# A nanobody against the Aeromonas hydrophila AMP-binding enzyme

The binder covered a patch of the Aeromonas hydrophila AMP-binding enzyme formed by loops and their neighbouring helices. One loop offered a proline and accessible backbone groups, another a histidine and a glutamate, while the helices supplied charged side chains and a tryptophan.

Target sequence: SWGENIQPETIEQRLVDHPAVAQALVVPMPSDEWGQRPAAFIDWHGEPVPDSELAAWIRNALPGFMVPDHWLPWPDLGGNLKPSRQRLGKIAQQQTTRARQAE

Starting nanobody: EVQLVESGGGQVETGGSLRLSCQASGSTDRIKLMAWFRQRPGKEREFVATILMDDSSTTYGSSVKGRFTISRDNAKSTVYLQMNSLKPEDTAVYYCYAKYGKKKSWGQGTQVTVSS

A model of the two together, with the target as the first chain:
């Protein structure tokens, strides 16, 4: 699960190593099967790369359990708010709550 | 600092081939990877291909995989993009990109035009 074997900075560094990725932050997100799994927010240098290509990019260098289950667009935080793992983590949790309530 | 200069662009018919070159200068021993991007008319810049300097491993965007090949010379100052089976959709300005440390450099671009 998330807190036991996954350092989000490791995933973030691998993502930022991809030339299409401008910024990345990785947060925990609930999973029915695994408790907490990585979710990645990606800011792109232009057009997004498909999730499957980023998953392969990560899998090429990191163990498969580190591949994010969720790929989320970089949120619009307004001009005065800076991105942080804490802030983006709250956004990911809100999206999980909305998705579960819609089911 | 790293500076990048692209060359080899031009006009070619559908089905043809072109080879782009990108020569790096400056602190080239610090380069971790080099890549090609392109910007098609009316579109945002998109990833095309990358090559890692450590082991020469390559990664391609899905729209060009199987048709384009990124490579580098043994001196590692120049990377190439061999573009085969060109389609009109490949018409774009092609940009070279390098990552070195935590810094990034872009070339000025070279135009590729694929006619019907």
């Amino acid at each position: 699960s998330w807190g036991e074997n996954i350092q989000p900075e490791t995933i973030e560094q691998r993502l930022v190593d991809h030339p299409a990725v401008a910024q990345a932050l990785v947060v925990p997100m609930p999973s029915d099967e695994w408790g907490q799994r990585p979710a990645a927010f990606i800011d792109w240098h232009g057009e997004p790369v498909p999730d499957s290509e980023l998953a392969a990019w990560i899998r090429n260098a990191l163990p498969g359990f580190m591949v994010p289950d969720h790929w989320l667009p970089w949120p619009d935080l307004g001009g005065n708010l800076k991105p942080s793992r804490q802030r983006l983590g709250k956004i990911a949790q809100q999206q999980t709550t909305r998705a579960r309530q819609a089911e | 600092e790293v500076q990048l200069v692209e060359s080899g662009g031009g006009q070619v018919e559908t089905g043809g081939s072109l080879r782009l070159s990108c020569q790096a200068s400056g602190s080239t021993d610090r380069i971790k990877l080099m890549a090609w991007f392109r910007q098609r008319p009316g579109k945002e810049r998109e990833f095309v291909a990358t090559i890692l300097m450590d082991d020469s491993s390559t990664t391609y965007g899905s729209s060009v995989k199987g048709r384009f090949t990124i490579s580098r010379d043994n001196a590692k100052s120049t990377v190439y993009l061999q573009m085969n089976s060109l389609k009109p959709e490949d018409t774009a300005v092609y940009y070279c990109y390098a990552k070195y440390g935590k810094k990034k450099s872009w070339g000025q671009g070279t135009q590729v035009t694929v006619s019907s």

All structures and outcomes here were computed, and none was measured. Numbering is sequential along each chain, not an antibody scheme. Each candidate changed the baseline, meaning the best binder so far.

## CDR1 and CDR3 around target Pro19

The first candidate carried R30S/K32D/L33Y/K102S. Of the replaced residues, only Leu33 had a steady contact, against target Pro19. It came out far behind in the prediction and could not be placed reliably, leaving the cause unclear.

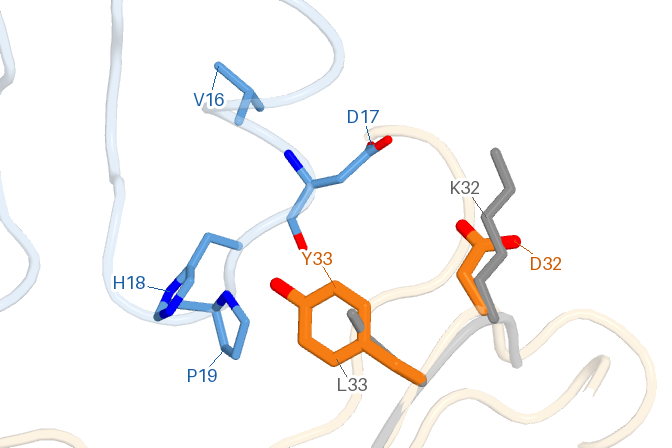
L33Y/K32D laid onto the baseline pose near target Asp17 and Pro19, with old side chains gray, new ones orange and target residues blue. Here and below, any dashes link polar atoms that lie close in one sampled model; the discussion ignores those that don't recur across predictions.

A35G/Y97S/K99A/K104I replaced Ala35 and Tyr97, both against target Pro19; Lys99, which bonded to the target's Val16 backbone and paired with its Asp17; and Lys104, hydrogen-bonded to target His45. It scored below the baseline. Its pose was uncertain, plausibly because packing and polar anchors were removed together.

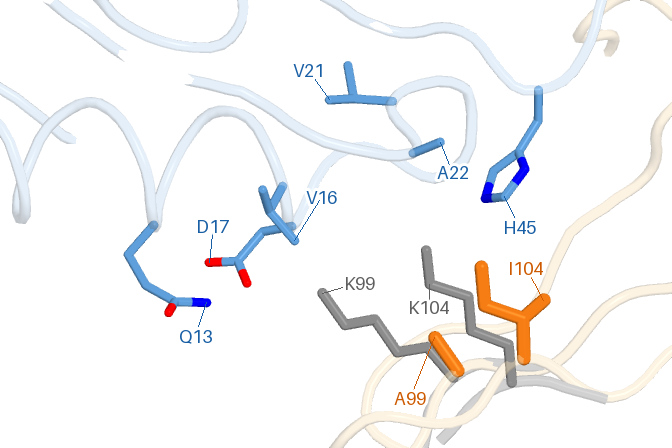
K104I/K99A laid onto the baseline pose near target Val16, Asp17 and His45.

L33Y/D54S/K104Q altered the binder's contacts with target Pro19 and His45, along with the noncontacting Asp54. It was predicted to bind far more weakly, and no dependable pose showed why.

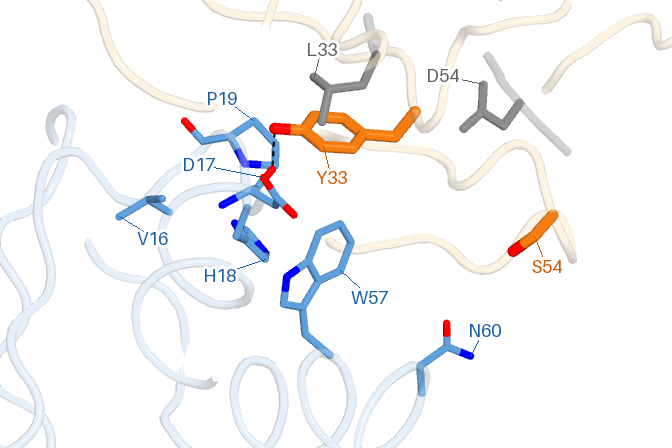
L33Y/D54S near target Asp17, Pro19 and Trp57.

L52S/Y97Q/K102L/K104R replaced Leu52, which grazed target Trp57, the noncontacting Lys102, and Tyr97 and Lys104, which met target Pro19 and His45 respectively. It came out far ahead in the prediction and became the baseline. Binder Arg104 kept the His45 bond, lay against Pro19 and hydrogen-bonded to the target backbone at Val16, His18 and Val21. Binder Gln97 bonded to the Pro19 backbone, while Leu33 left that proline and Ser52 and Leu102 made no steady contact. Arginine's broad array of hydrogen-bond donors probably suited the loop's carbonyls, although no change was isolated.

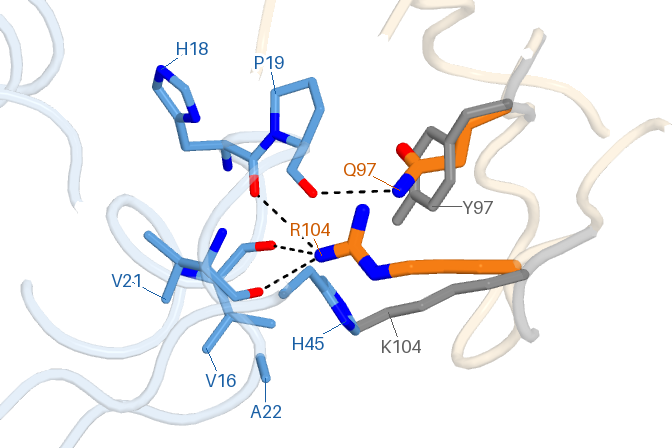
K104R/Y97Q near target Val16, His18, Pro19, Val21 and His45.

## The target's loop backbone and His45

L33Y/A35G/Q97Y/R104Y changed Leu33, now against target Asp17, Ala35 against target Pro19, and the backbone-binding Gln97 and Arg104. The set was predicted to impair binding greatly. No trustworthy pose emerged, perhaps because tyrosines could not reproduce those backbone bonds.

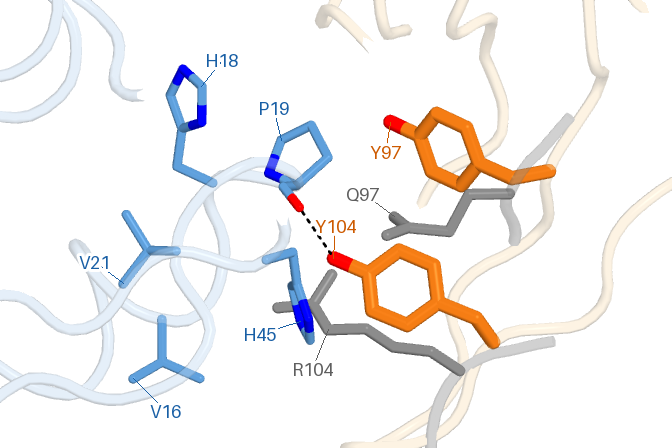
R104Y/Q97Y near target Val16, Pro19 and His45.

K32D/S56G/Q97Y/R104K reverted the backbone-binding pair and changed Lys32 and Ser56, which lacked steady contacts. It scored far below the baseline. Binder Tyr97 only rested on target Pro19, Lys104 had no steady partner, and the pose shifted, breaking the backbone bond between binder Arg45 and target Glu47. Losing the loop bonds may have loosened the wider interface.

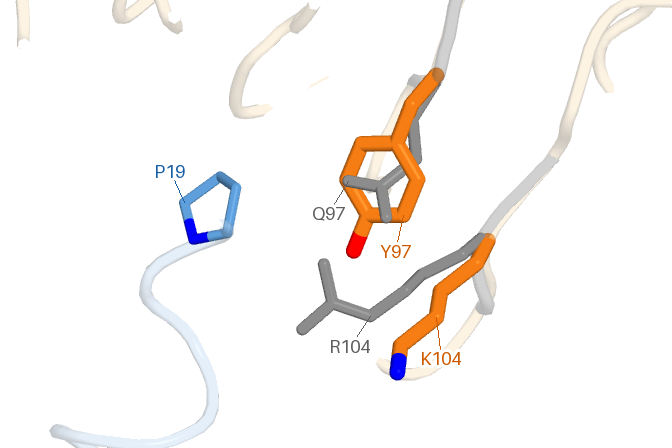
R104K/Q97Y near target Pro19, with the old binder laid onto the new pose.

In T50Y/T59N/R104Y, both threonines had touched target Trp57, Thr50 also met target Pro19, and Arg104 had held the loop. Predicted binding was much weaker, with no settled placement. Crowding at position 50 or loss of the arginine could have been responsible.

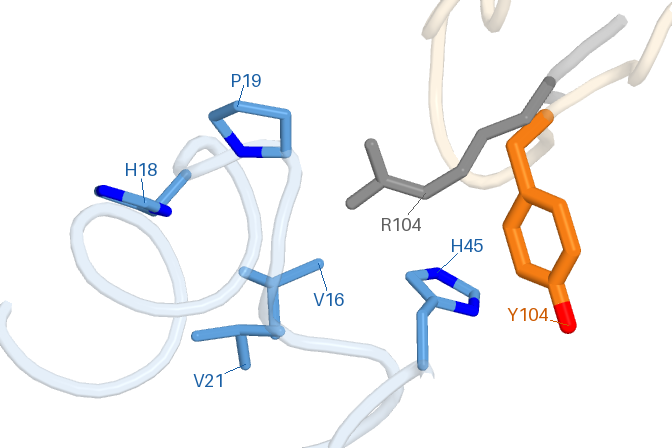
R104Y near target Val16, His18, Val21 and His45.

T50I/Q97A/R104H replaced binder residues that all touched target Pro19. This candidate fell far behind in the prediction. Its pose was unresolved, but alanine cannot donate a side-chain hydrogen bond, and histidine probably lacked arginine's reach.

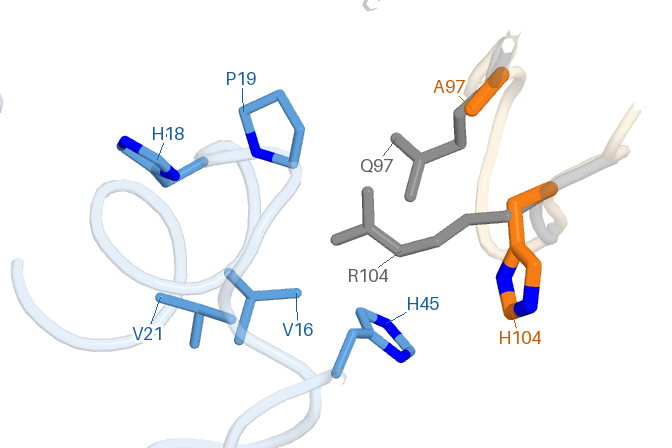
R104H/Q97A laid onto the baseline pose near target Pro19 and His45.

## Target Asp17 and the adjoining loop

L33Q/A35D/K99F/R104W changed Leu33 and Lys99 at target Asp17, Ala35 at target Pro19, and the loop-binding Arg104. It scored far below the baseline and gave no reliable complex. A charge beside proline and bulky rings in place of flexible donors were plausible liabilities.

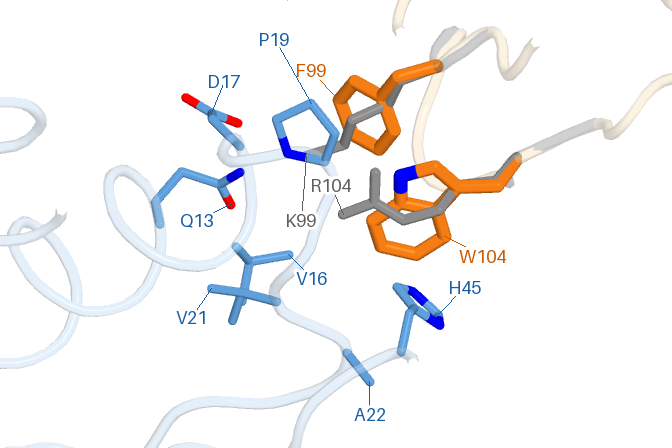
R104W/K99F laid onto the baseline pose near target Val16, Asp17 and His45.

L33Y/Q97Y/R104K replaced the leucine against target Asp17 and again reverted the backbone-binding pair. It was predicted to bind more weakly. Binder Tyr33 hydrogen-bonded to target Arg14 and lay against Asp17 and Trp57, but binder Lys104 reached only His45, and Lys99 lost its salt bridge. The lost polar contacts apparently outweighed the tyrosine's additions.

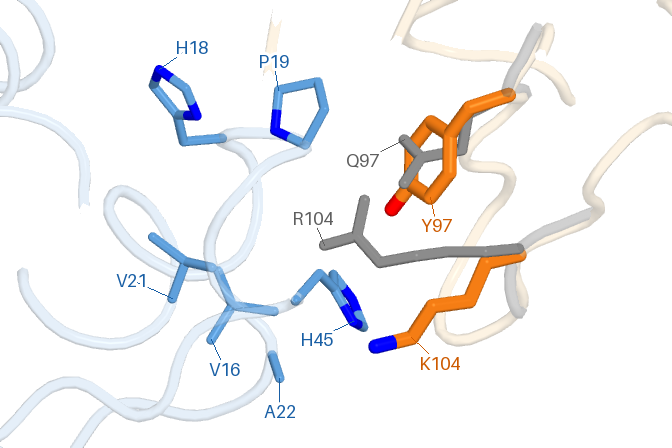
R104K/Q97Y near target Pro19, Val21 and His45.

L33Y/Q97T/R104Q replaced the same contacts with target Asp17 and the loop. It was predicted to improve binding and became the baseline. Binder Tyr33 again engaged target Arg14, Asp17 and Trp57. Binder Gln104 bonded to target His45 and the Pro19 backbone, while Thr97 only brushed that proline.

Binder Lys99 lost its salt bridge but now bonded to the target backbone at Val16, His18 and Val21, and binder Lys32 paired with Asp17. Since the preceding candidate also carried Tyr33, the difference between them lay at positions 97 and 104. Smaller neutral residues there may have let Lys99 take over the arginine's role.

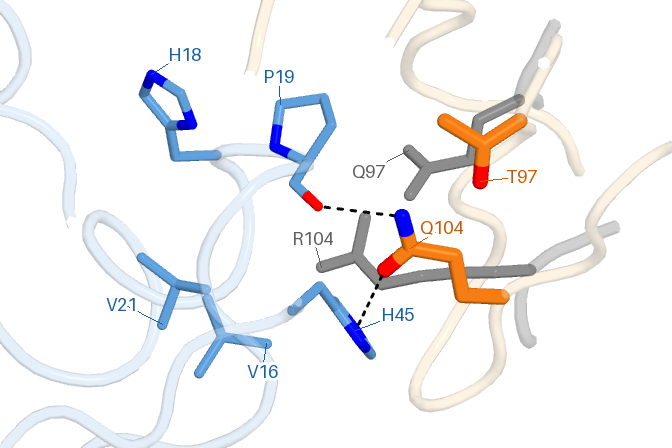
R104Q/Q97T near target His18, Pro19 and His45.

## Between the target's loop and Trp57

A35L/T50I/K99L/Q104K changed Ala35 and Thr50 against target Pro19, along with the loop-binding Lys99 and Gln104. It came out far behind in the prediction. The binder's position was uncertain, but leucine could not replace lysine's hydrogen bonds, and larger side chains may have crowded the proline.

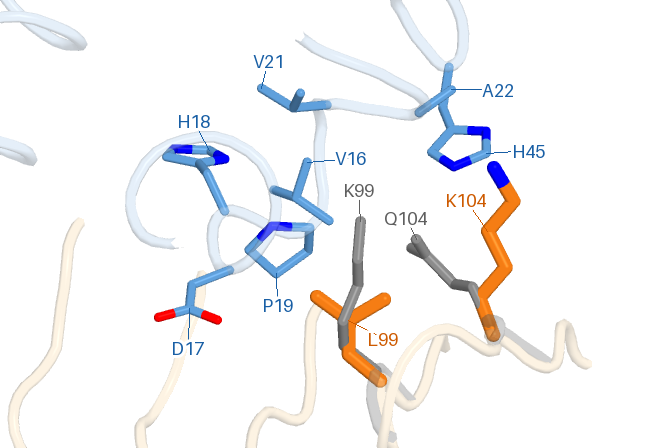
K99L/Q104K laid onto the baseline pose near target Val16, His18 and His45.

K32L/Y33L/T50L/K99Q replaced Lys32 and Tyr33 at target Asp17, Thr50 between target Pro19 and Trp57, and the backbone-binding Lys99. Modelled binding was far weaker, with no credible pose. Removing both positive charges near the aspartate and loop carbonyls may have contributed.

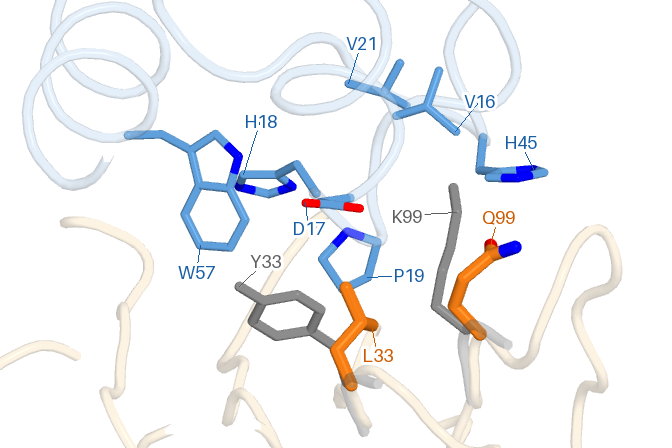
K99Q/Y33L laid onto the baseline pose near target Val16, Asp17 and Trp57.

Y33H/T50I/T59G/K99S altered Tyr33 and Thr50 against target Trp57, Thr59, which now only skimmed it, and Lys99 on the loop. The changes were predicted to impair binding severely. Placement was unreliable, though serine was probably too short to reach lysine's partners.

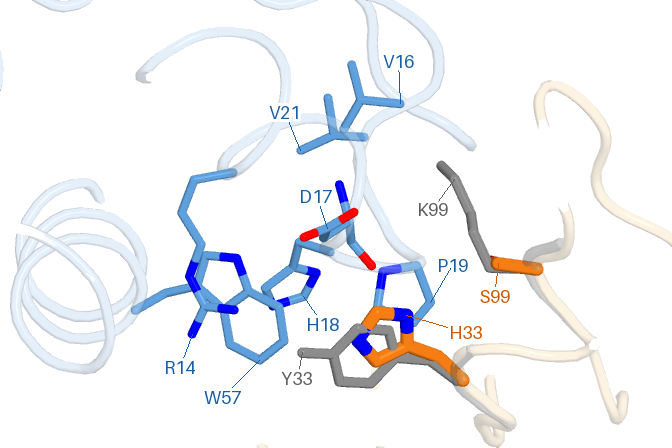
K99S/Y33H laid onto the baseline pose near target Arg14, Val16 and Trp57.

K32S/T50S/T97M replaced the lysine paired with target Asp17, the threonine against target Pro19 and Trp57, and Thr97 at the proline's edge. It scored far below the baseline despite retaining binder Tyr33, Lys99 and Gln104. Without a dependable pose, the contacts could not explain the loss.

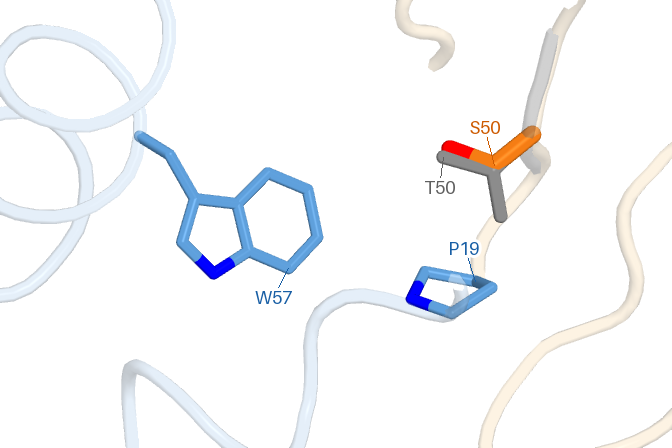
T50S laid onto the baseline pose near target Pro19 and Trp57.

Y33F/A35S/T50S/Q104M changed the binder's hydrogen-bond partners for target Arg14 and His45, plus Ala35 and Thr50 against target Pro19. It was predicted to bind much more weakly. Binder Phe33 kept its packing but lost the Arg14 bond, while Ser35, Ser50 and Met104 touched only Pro19. This suggested that packing could not replace the polar bonds, although position 50 also lost contact with target Trp57.

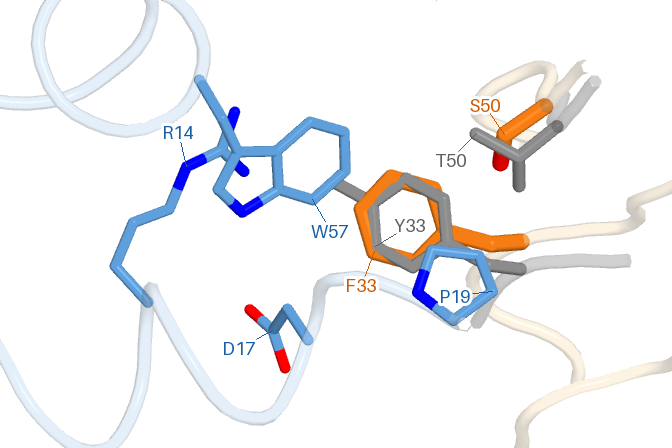
Y33F/T50S near target Arg14, Asp17, Pro19 and Trp57.

K32R/Y33N/K99I/Q104R replaced the CDR1 pair at target Asp17 and the CDR3 pair on the loop backbone. It finished far behind in the prediction. Binder Arg32 had no steady partner, Asn33 scarcely reached the target, and Ile99 merely rested on Pro19. Binder Arg104 bonded to target His45 and the Pro19 backbone without regaining its earlier network, so its value appeared to depend on its neighbours.

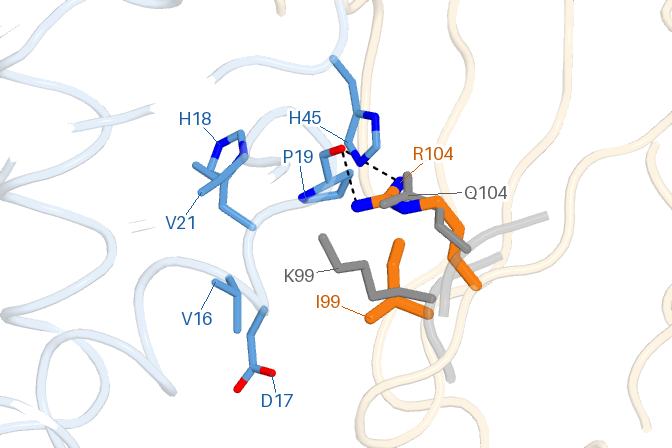
Q104R/K99I near target Val16, Pro19 and His45.

## The whole interface

The best design was the L33Y/Q97T/R104Q candidate, which scored far above the start and differed from it by L33Y/L52S/Y97T/K102L/K104Q.

Final nanobody: EVQLVESGGGQVETGGSLRLSCQASGSTDRIKYMAWFRQRPGKEREFVATISMDDSSTTYGSSVKGRFTISRDNAKSTVYLQMNSLKPEDTAVYYCTAKYGLKQSWGQGTQVTVSS

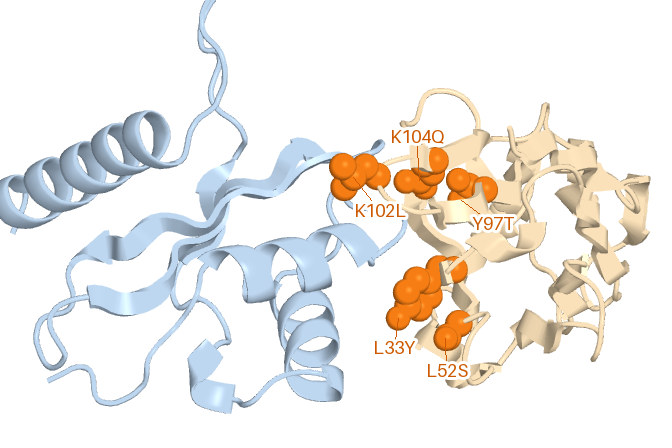
The final complex, with the target pale blue, the binder pale orange and side chains that differ from the start as orange spheres.

The predictions favored a long, positively charged donor facing the target backbone at Val16, His18 and Val21: binder Arg104 alongside Gln97, or, in the best design, Lys99 alongside Thr97 and Gln104. In that design, binder Gln104 linked target Pro19 and His45, Tyr33 offered a ring to target Trp57 and a hydroxyl to Arg14, and Lys32 complemented target Asp17. Compact binder residues Ala35 and Thr50 flanked target Pro19, supported by framework Phe37, while binder Arg45 paired backbones with target Glu47.

The predictions disfavored aromatic residues at binder position 104, replacing Lys99, and resizing positions 35 or 50. Because every candidate combined several changes, these preferences are inferences rather than isolated effects.